# Side-chain substitutions in a minibinder against an anti-sigma factor antagonist

The target is an anti-sigma factor antagonist from Actinomycetes.

Target sequence: MTLDTRTTVRARTATITLTGDVDAASASVLDEAIAAAAVSSPRRLVLDLNAVDYLSSAGLRCLVFAHQRLGRGVEIVLAGAHPDVAETVRLAGFDRVATIEDQVGG

Starting minibinder: SEEEERLLSAIAAFSLALDEKIERAKNKEEFIEKVKKNPDFFKEALKILEKAVKENKSDEEIKEIAEEIVKSFN

Here is the predicted structure of the unmutated complex.
């Protein structure tokens, strides 16, 4: 299990760059990164998924909990998701509560 | 919508149930890899949960469905 995170905050956008797999063993790393990023009270939370090869049900749960905790006032953006990760996100209907982009914006 | 939020909650329940099974496994790393190598299991689980939500099953029924799906994975 290896998942590295790096967070940058610019204006009201917090961007978390993920590298590796989000599985049952690494999901807590993602949870903690989201909680830490939320401290800045962002209006937009970007998850850079370009270097993510796998997103498990535990990873999806992290996204669901992020949505529920942050509320409608914070836009969640999933950027650079590989095709199979994007398919999983859309199958879960998470694309209805978050934005899926091809590349990290901004 | 309420339906979208109910589906997301159902997925979280499924994920928690799967995590509990992983925590009980004799070799967690092997079990995690087995799940990763069987992506159709997760995709089929999502479709089953979506159907249950669209049929207006109760939250308790959906939790039971999620637990049964996890129990079926070998």

Every structure and every effect on binding described here is predicted by computation, not measured.

## Round 1: p.Leu16Tyr

The substitution p.Leu16Tyr, in the binder's first helix, scores below the starting design. Leucine rests against target Arg61, and tyrosine keeps that contact while also reaching target Phe65. Elsewhere, binder Leu46 meets target Leu60, but binder Lys54 approaches the similarly charged target Arg96. Repulsion there may offset the added packing.

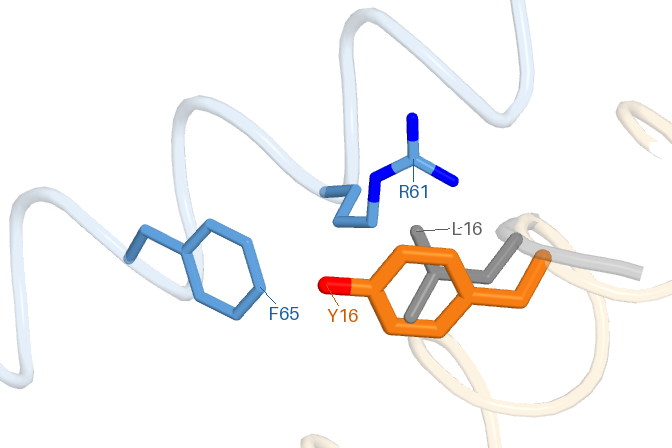
Close-up of p.Leu16Tyr with target Arg61 and Phe65, showing the old side chain in gray, the new one in orange and target residues in blue. Each close-up shows one of several predicted models, with close polar atoms joined by dashes; only those that persist from model to model count as bonds in the text.

## Round 2: p.Ser9Arg, p.Ser15Ala, p.Asp19Glu

Together, p.Ser9Arg, p.Ser15Ala and p.Asp19Glu make a far poorer predicted binder, with no reliable placement on the target. In the starting design, binder Ser9 hydrogen-bonds to target Gln68, binder Ser15 to target Arg61 and the backbone of Ser57 and Ala58, and binder Asp19 forms a salt bridge with that arginine. Losing hydroxyls and lengthening the acid could each disturb this network.

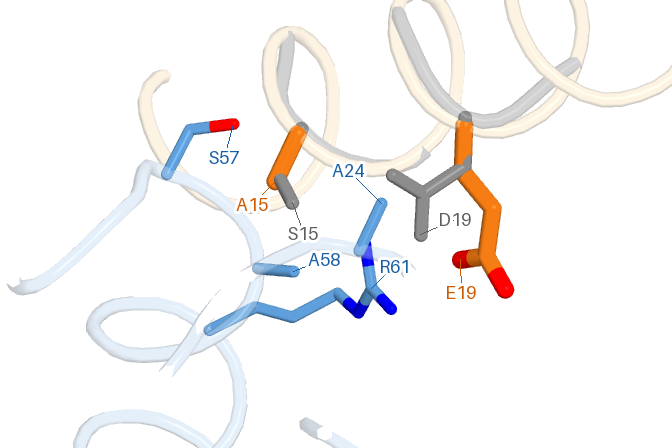
p.Ser15Ala and p.Asp19Glu, overlaid on the earlier pose, with target Ser57, Ala58 and Arg61.

## Round 3: p.Leu16Gln, p.Asp19Leu, p.Lys36Arg

The calculation strongly disfavors p.Leu16Gln, p.Asp19Leu and p.Lys36Arg, and leaves the pose uncertain. Binder Leu16 and Asp19 both engage target Arg61, and leucine cannot replace the aspartate's charge. On the second helix, binder Lys36 pairs with target Asp21 and Asp23 and lies against target Tyr54. Arginine preserves its charge but changes its shape. The individual effects cannot be separated.

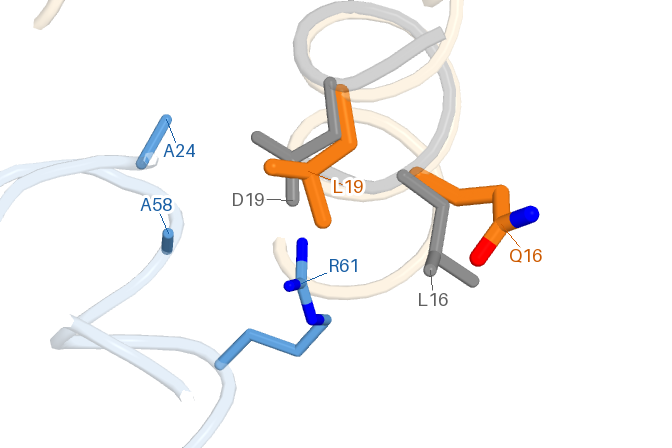
p.Asp19Leu and p.Leu16Gln, overlaid on the earlier pose, with target Ala24, Ala58 and Arg61.

## Round 4: p.Ser15Arg, p.Leu18Ile, p.Asp19Asn, p.Ile32Val

A variant carrying p.Ser15Arg, p.Leu18Ile, p.Asp19Asn and p.Ile32Val scores far below the running best and yields no dependable complex. Binder Leu18 only grazes target Ser57, while binder Ile32 contacts target Asp23 and Ala24. The other changes look more disruptive, since they place a bulky positive residue beside target Arg61 and neutralize its salt-bridge partner.

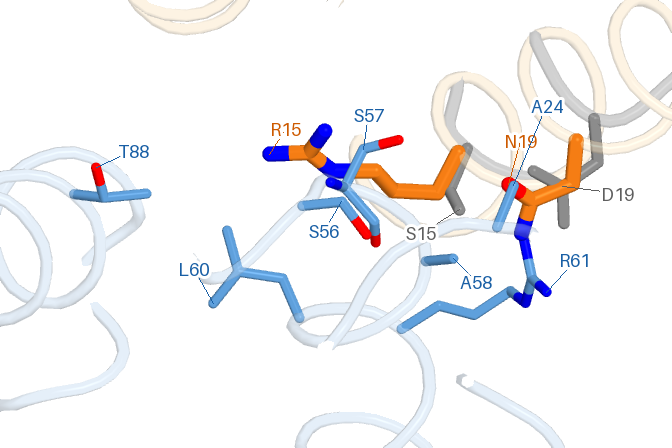
p.Ser15Arg and p.Asp19Asn, overlaid on the earlier pose, with target Ser57, Ala58 and Arg61.

## Round 5: p.Ala12Ser

With p.Ala12Ser alone, the modelled interface deteriorates. The binder's alanine touches target Arg61 and Phe65, whereas serine retains only the arginine and gains no hydrogen bond to the target. This suggests that the site suits a nonpolar side chain.

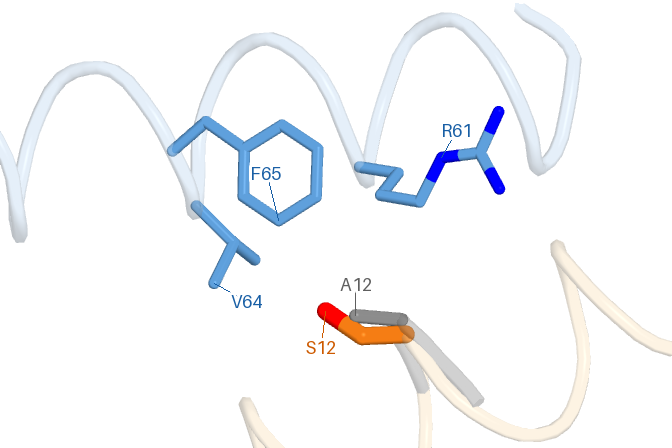
p.Ala12Ser beside target Arg61, Val64 and Phe65.

## Round 6: p.Phe42Leu

On the binder's third helix, p.Phe42Leu is favored by the calculation and becomes the running best. Leucine contacts the same target residues as phenylalanine: Ser56, Ser57, Leu60 and Thr88. Binder Leu46 now also reaches target Leu60. The smaller side chain may let this helix settle more closely, although that extra contact also appears in the disfavored variant of round 1.

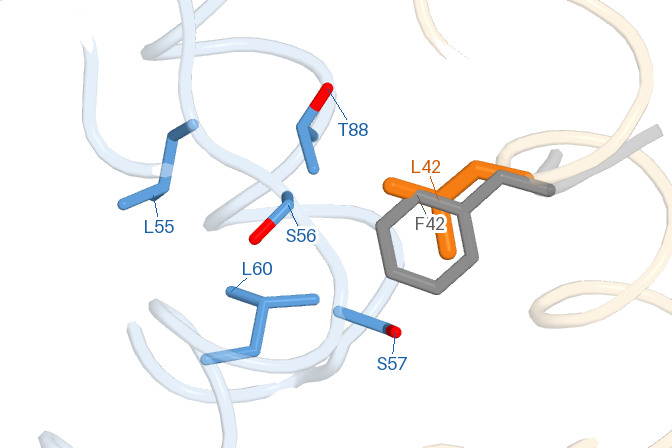
p.Phe42Leu among target Ser56, Ser57, Leu60 and Thr88.

## Round 7: p.Leu16Tyr

Added to the design containing Leu42, p.Leu16Tyr scores about level with the running best and is not kept. Tyrosine again extends the contact from target Arg61 to Phe65, and binder Leu8 picks up target His67. As in round 1, touching more of the target brings no predicted advantage.

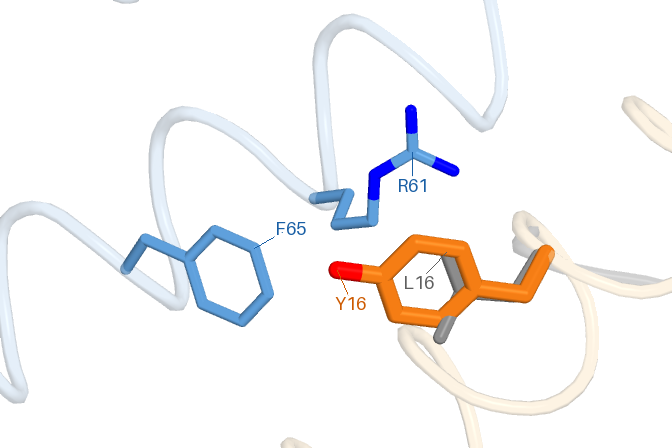
p.Leu16Tyr with target Arg61 and Phe65.

## Round 8: p.Ser15Pro, p.Lys36Trp, p.Leu46Glu

The combination of p.Ser15Pro, p.Lys36Trp and p.Leu46Glu is a much poorer predicted binder, for which no trustworthy pose emerges. Each change has a plausible cost. Proline removes the hydroxyl of binder Ser15 and tends to break helices. Tryptophan cannot form salt bridges with target Asp21 and Asp23. Glutamate brings charge to where binder Leu46 meets the nonpolar target residues Leu60, Leu91 and Ala92.

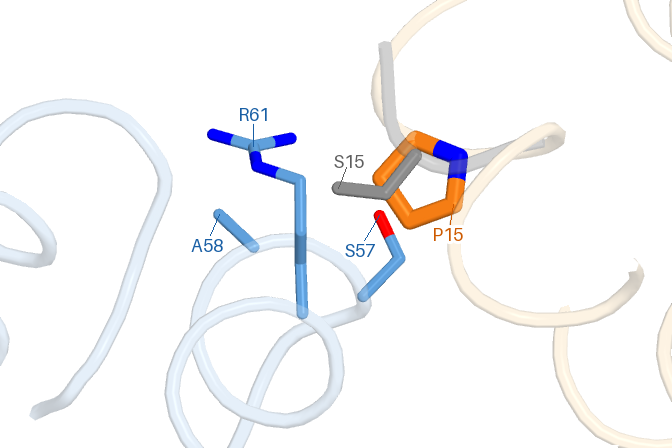
p.Ser15Pro, overlaid on the earlier pose, with target Ser57, Ala58 and Arg61.

## Round 9: p.Leu7Phe, p.Asp40Glu, p.Lys43Arg

The modelled interface improves with p.Leu7Phe, p.Asp40Glu and p.Lys43Arg, and all are carried forward. Binder Leu7 only skims the target, whereas phenylalanine lies against target Leu91 and Ala92. Neither acid at binder position 40 makes a lasting contact. Binder Arg43 still touches target Glu87 and Leu91 but lacks the lysine's salt bridges to Asp84 and Glu87, and binder Lys47 leaves target Leu91. Fuller hydrophobic packing at position 7 is a plausible explanation, though it is not tested alone.

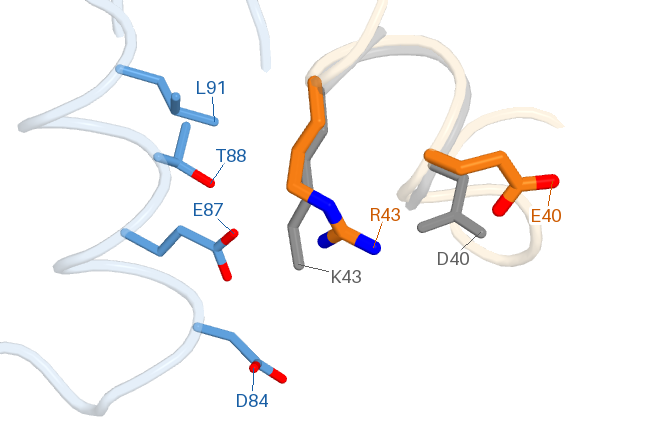
p.Lys43Arg and p.Asp40Glu with target Asp84, Glu87, Thr88 and Leu91.

## Round 10: p.Leu8Met, p.Glu29Arg, p.Val35Phe

The variant with p.Leu8Met, p.Glu29Arg and p.Val35Phe scores below the running best. Methionine keeps the leucine's contacts with target Val64, Phe94 and Val97 and adds His67. Binder position 29 loses its contact with target Met1, and position 35 still only brushes target Tyr54. Methionine's flexibility or crowding by phenylalanine could contribute, but the contacts identify no clear cause.

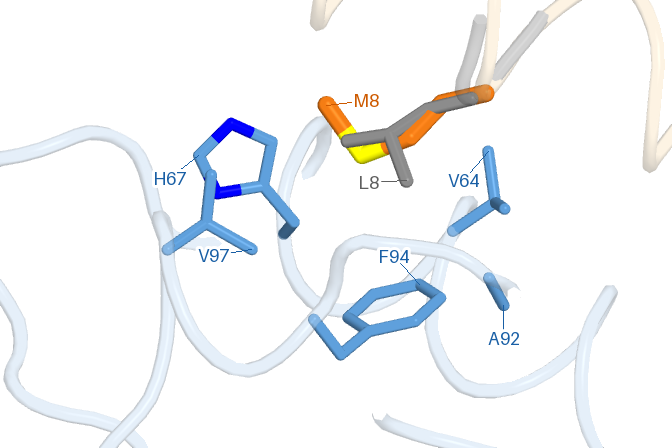
p.Leu8Met among target Val64, His67, Phe94 and Val97.

## Round 11: p.Ser1Glu, p.Phe7Leu, p.Lys36Val

The substitutions p.Ser1Glu, p.Phe7Leu and p.Lys36Val are heavily disfavored, and the binder's position becomes uncertain. Binder Ser1 is peripheral, and Leu7, though it packs less than phenylalanine, is compatible with a defined pose in earlier designs. Suspicion therefore falls on valine, which lacks the reach and charge to pair with target Asp21 and Asp23.

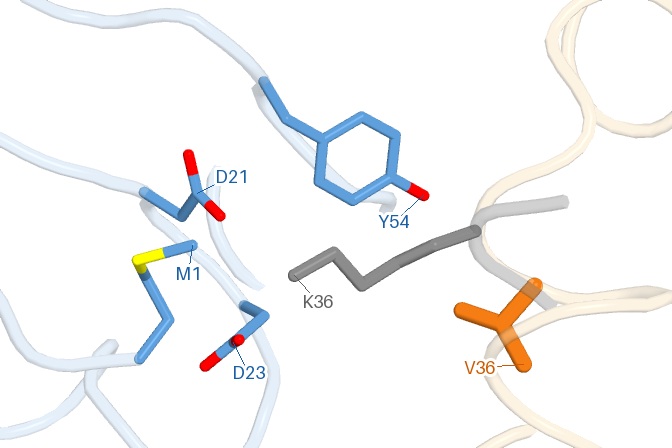
p.Lys36Val with target Asp21, Asp23 and Tyr54.

## Round 12: p.Val35Trp

By itself, p.Val35Trp gives a poorer predicted binder. Tryptophan, like valine, has only marginal contact with target Tyr54. Binder Arg43 gains a salt bridge to target Glu87, and binder Lys54 moves away from target Arg96. Both shifts look helpful, so the contacts do not explain the decline.

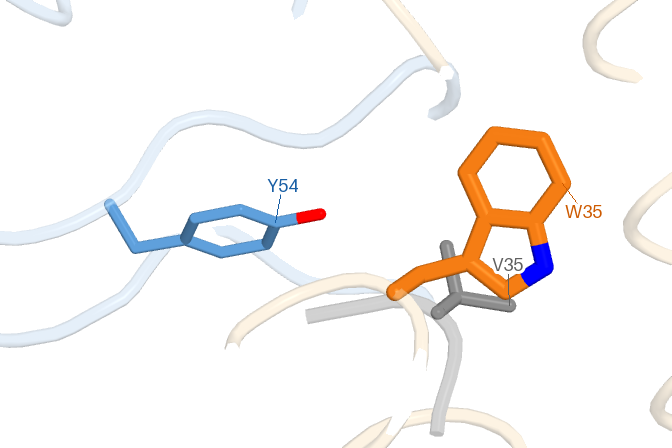
p.Val35Trp near target Tyr54.

## Round 13: p.Glu4Leu, p.Leu8Phe, p.Ala12Val, p.Leu16Tyr

With p.Glu4Leu, p.Leu8Phe, p.Ala12Val and p.Leu16Tyr, the design scores above the running best and replaces it. Binder Leu4 adds target Gly93 to the existing contact with Arg96. Binder Phe8 adds target His67 to Val64, Phe94 and Val97, and binder Val12 adds target Val64 to Arg61 and Phe65. Binder Tyr16 touches only target Arg61.

Binder Lys36 also rests more closely on target Asp21, and binder Arg43 forms a salt bridge with target Glu87. Binder Ser15 loses its backbone-mediated hydrogen bonds but keeps its side-chain bond to target Arg61. Broader nonpolar packing along the first helix probably outweighs that loss, although no single substitution can be credited.

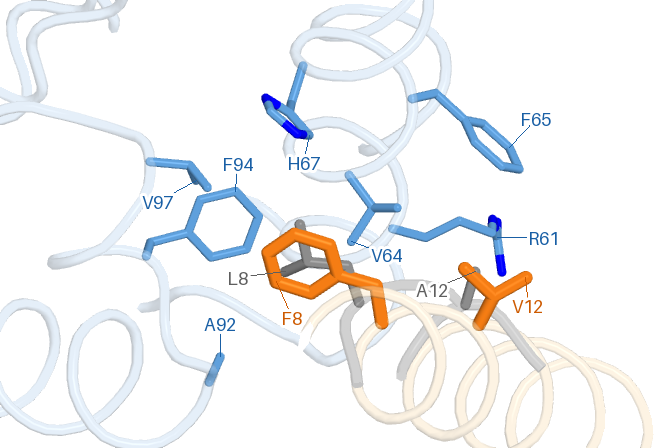
p.Leu8Phe and p.Ala12Val with target Arg61, Val64, Phe65, His67, Phe94 and Val97.

## Round 14: p.Phe14Arg

The single substitution p.Phe14Arg scores far below the running best, and no convincing pose is found. The phenylalanine contacts only target Ser57, so the effect is larger than its footprint suggests. The ring may also support packing between the binder's helices, or arginine may bring an unwelcome charge near target Arg61.

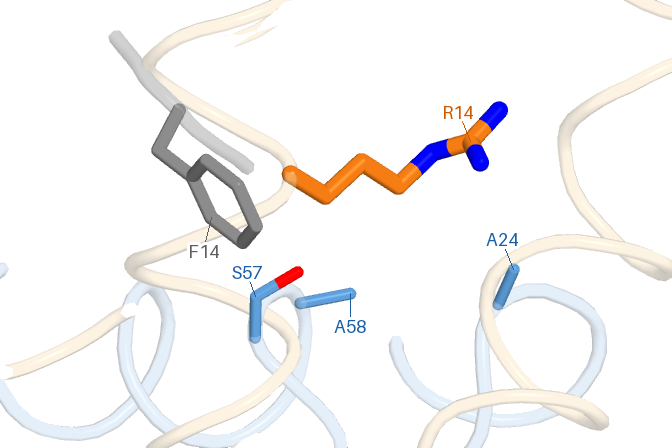
p.Phe14Arg, overlaid on the earlier pose, with target Ala24, Ser57 and Ala58.

## Round 15: p.Phe7Leu, p.Phe8Met, p.Ile11Thr, p.Val12Phe

Under p.Phe7Leu, p.Phe8Met, p.Ile11Thr and p.Val12Phe, the modelled interface deteriorates sharply. Binder position 7 loses target Leu91, position 8 loses target His67, and position 11 keeps target Leu60 but loses Ala92. Binder Phe12 reaches nothing that valine does not. Binder Ser15 recovers its hydrogen bond to the backbone of target Ser57, which apparently cannot compensate for the thinner hydrophobic packing.

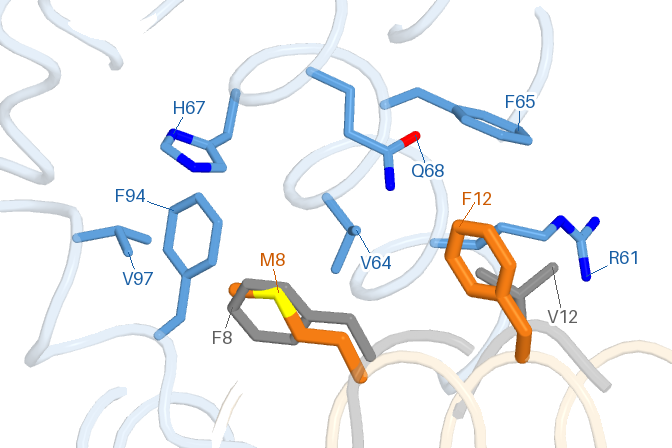
p.Phe8Met and p.Val12Phe with target Arg61, Val64, Phe65, His67, Phe94 and Val97.

## Round 16: p.Leu4Ser, p.Phe8Ser, p.Ile32Trp, p.Leu46Val

The calculation disfavors p.Leu4Ser, p.Phe8Ser, p.Ile32Trp and p.Leu46Val by a wide margin. Binder Ser4 only grazes target Arg96, binder Ser8 retains just target Val64, and binder Val46 no longer reaches target Leu60. Binder Trp32 trades target Ala24 and Ala25 for Met1 and Asp21 and hydrogen-bonds to Asp23, while binder Lys36 loses its salt bridge to Asp23. The smaller side chains probably leave the hydrophobic surface underfilled, and tryptophan may compete with the lysine.

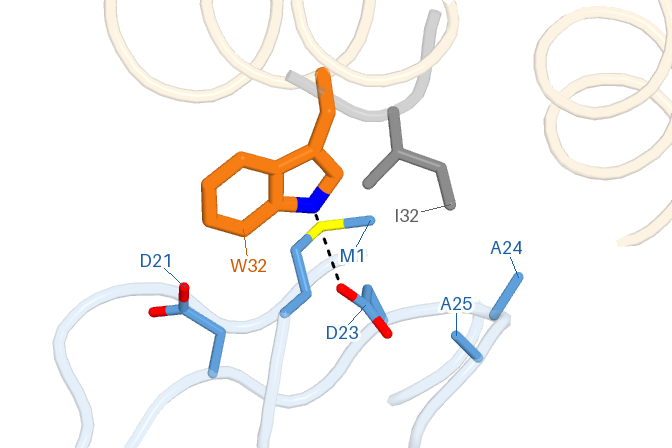
p.Ile32Trp with target Met1, Asp21, Asp23, Ala24 and Ala25.

## Round 17: p.Ser1Gln, p.Glu5Gln, p.Val12Trp

Introducing p.Ser1Gln, p.Glu5Gln and p.Val12Trp produces a far poorer predicted binder. Binder position 1 remains peripheral, and Gln5 loses the glutamate's hydrogen bond to target His67. Binder Trp12 touches target Arg61 and Phe65 but not Val64. Binder Phe8 also parts from target His67, and binder Ile32 from target Ala25. The large indole may prop the first helix away, though the lost hydrogen bond could matter too.

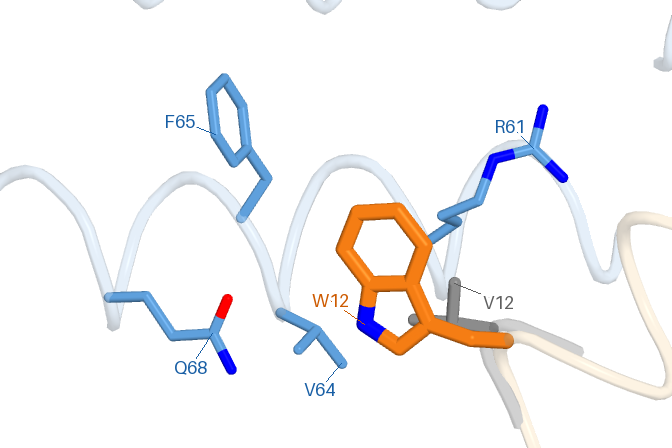
p.Val12Trp with target Arg61, Val64, Phe65 and Gln68.

## The resulting design

The overall best is the design from round 13, which scores far above the start and has a confidently predicted interface. It carries p.Glu4Leu, p.Leu7Phe, p.Leu8Phe, p.Ala12Val, p.Leu16Tyr, p.Asp40Glu, p.Phe42Leu and p.Lys43Arg.

Final sequence: SEELERFFSAIVAFSYALDEKIERAKNKEEFIEKVKKNPEFLREALKILEKAVKENKSDEEIKEIAEEIVKSFN

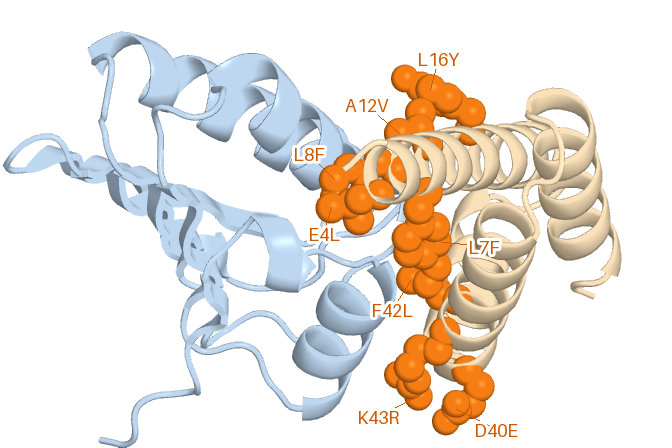
The whole final complex, with the target in pale blue, the binder in pale orange and side chains that differ from the start as orange spheres.

## What the target asks of a binder

The predictions favor well-fitted nonpolar side chains over the target's hydrophobic surface. Binder Phe8 covers target Val64, Phe94 and Val97, with binder Leu4 and Val12 on either side. Binder Phe7, Ile11, Leu42 and Leu46 collectively cover target Leu60, Leu91 and Ala92. Fit appears to matter more than bulk: leucine is preferred to phenylalanine at binder position 42, and position 12 seems to suit a compact nonpolar residue.

Around this surface, the favored designs keep binder Ser15 and Asp19 facing target Arg61, binder Lys36 paired with target Asp21 and Asp23, and binder Glu5 bonded to target His67. These partners are changed only in combination with other substitutions, so their individual importance is inferred.

Single substitutions argue against serine at binder position 12, arginine in place of Phe14 and tryptophan at position 35, and show no benefit from Tyr16 alone. More tentatively, the predictions discourage large aromatics at positions 12 and 32, small or polar residues at 8, 11 and 46, and removal of the charges at 19 and 36.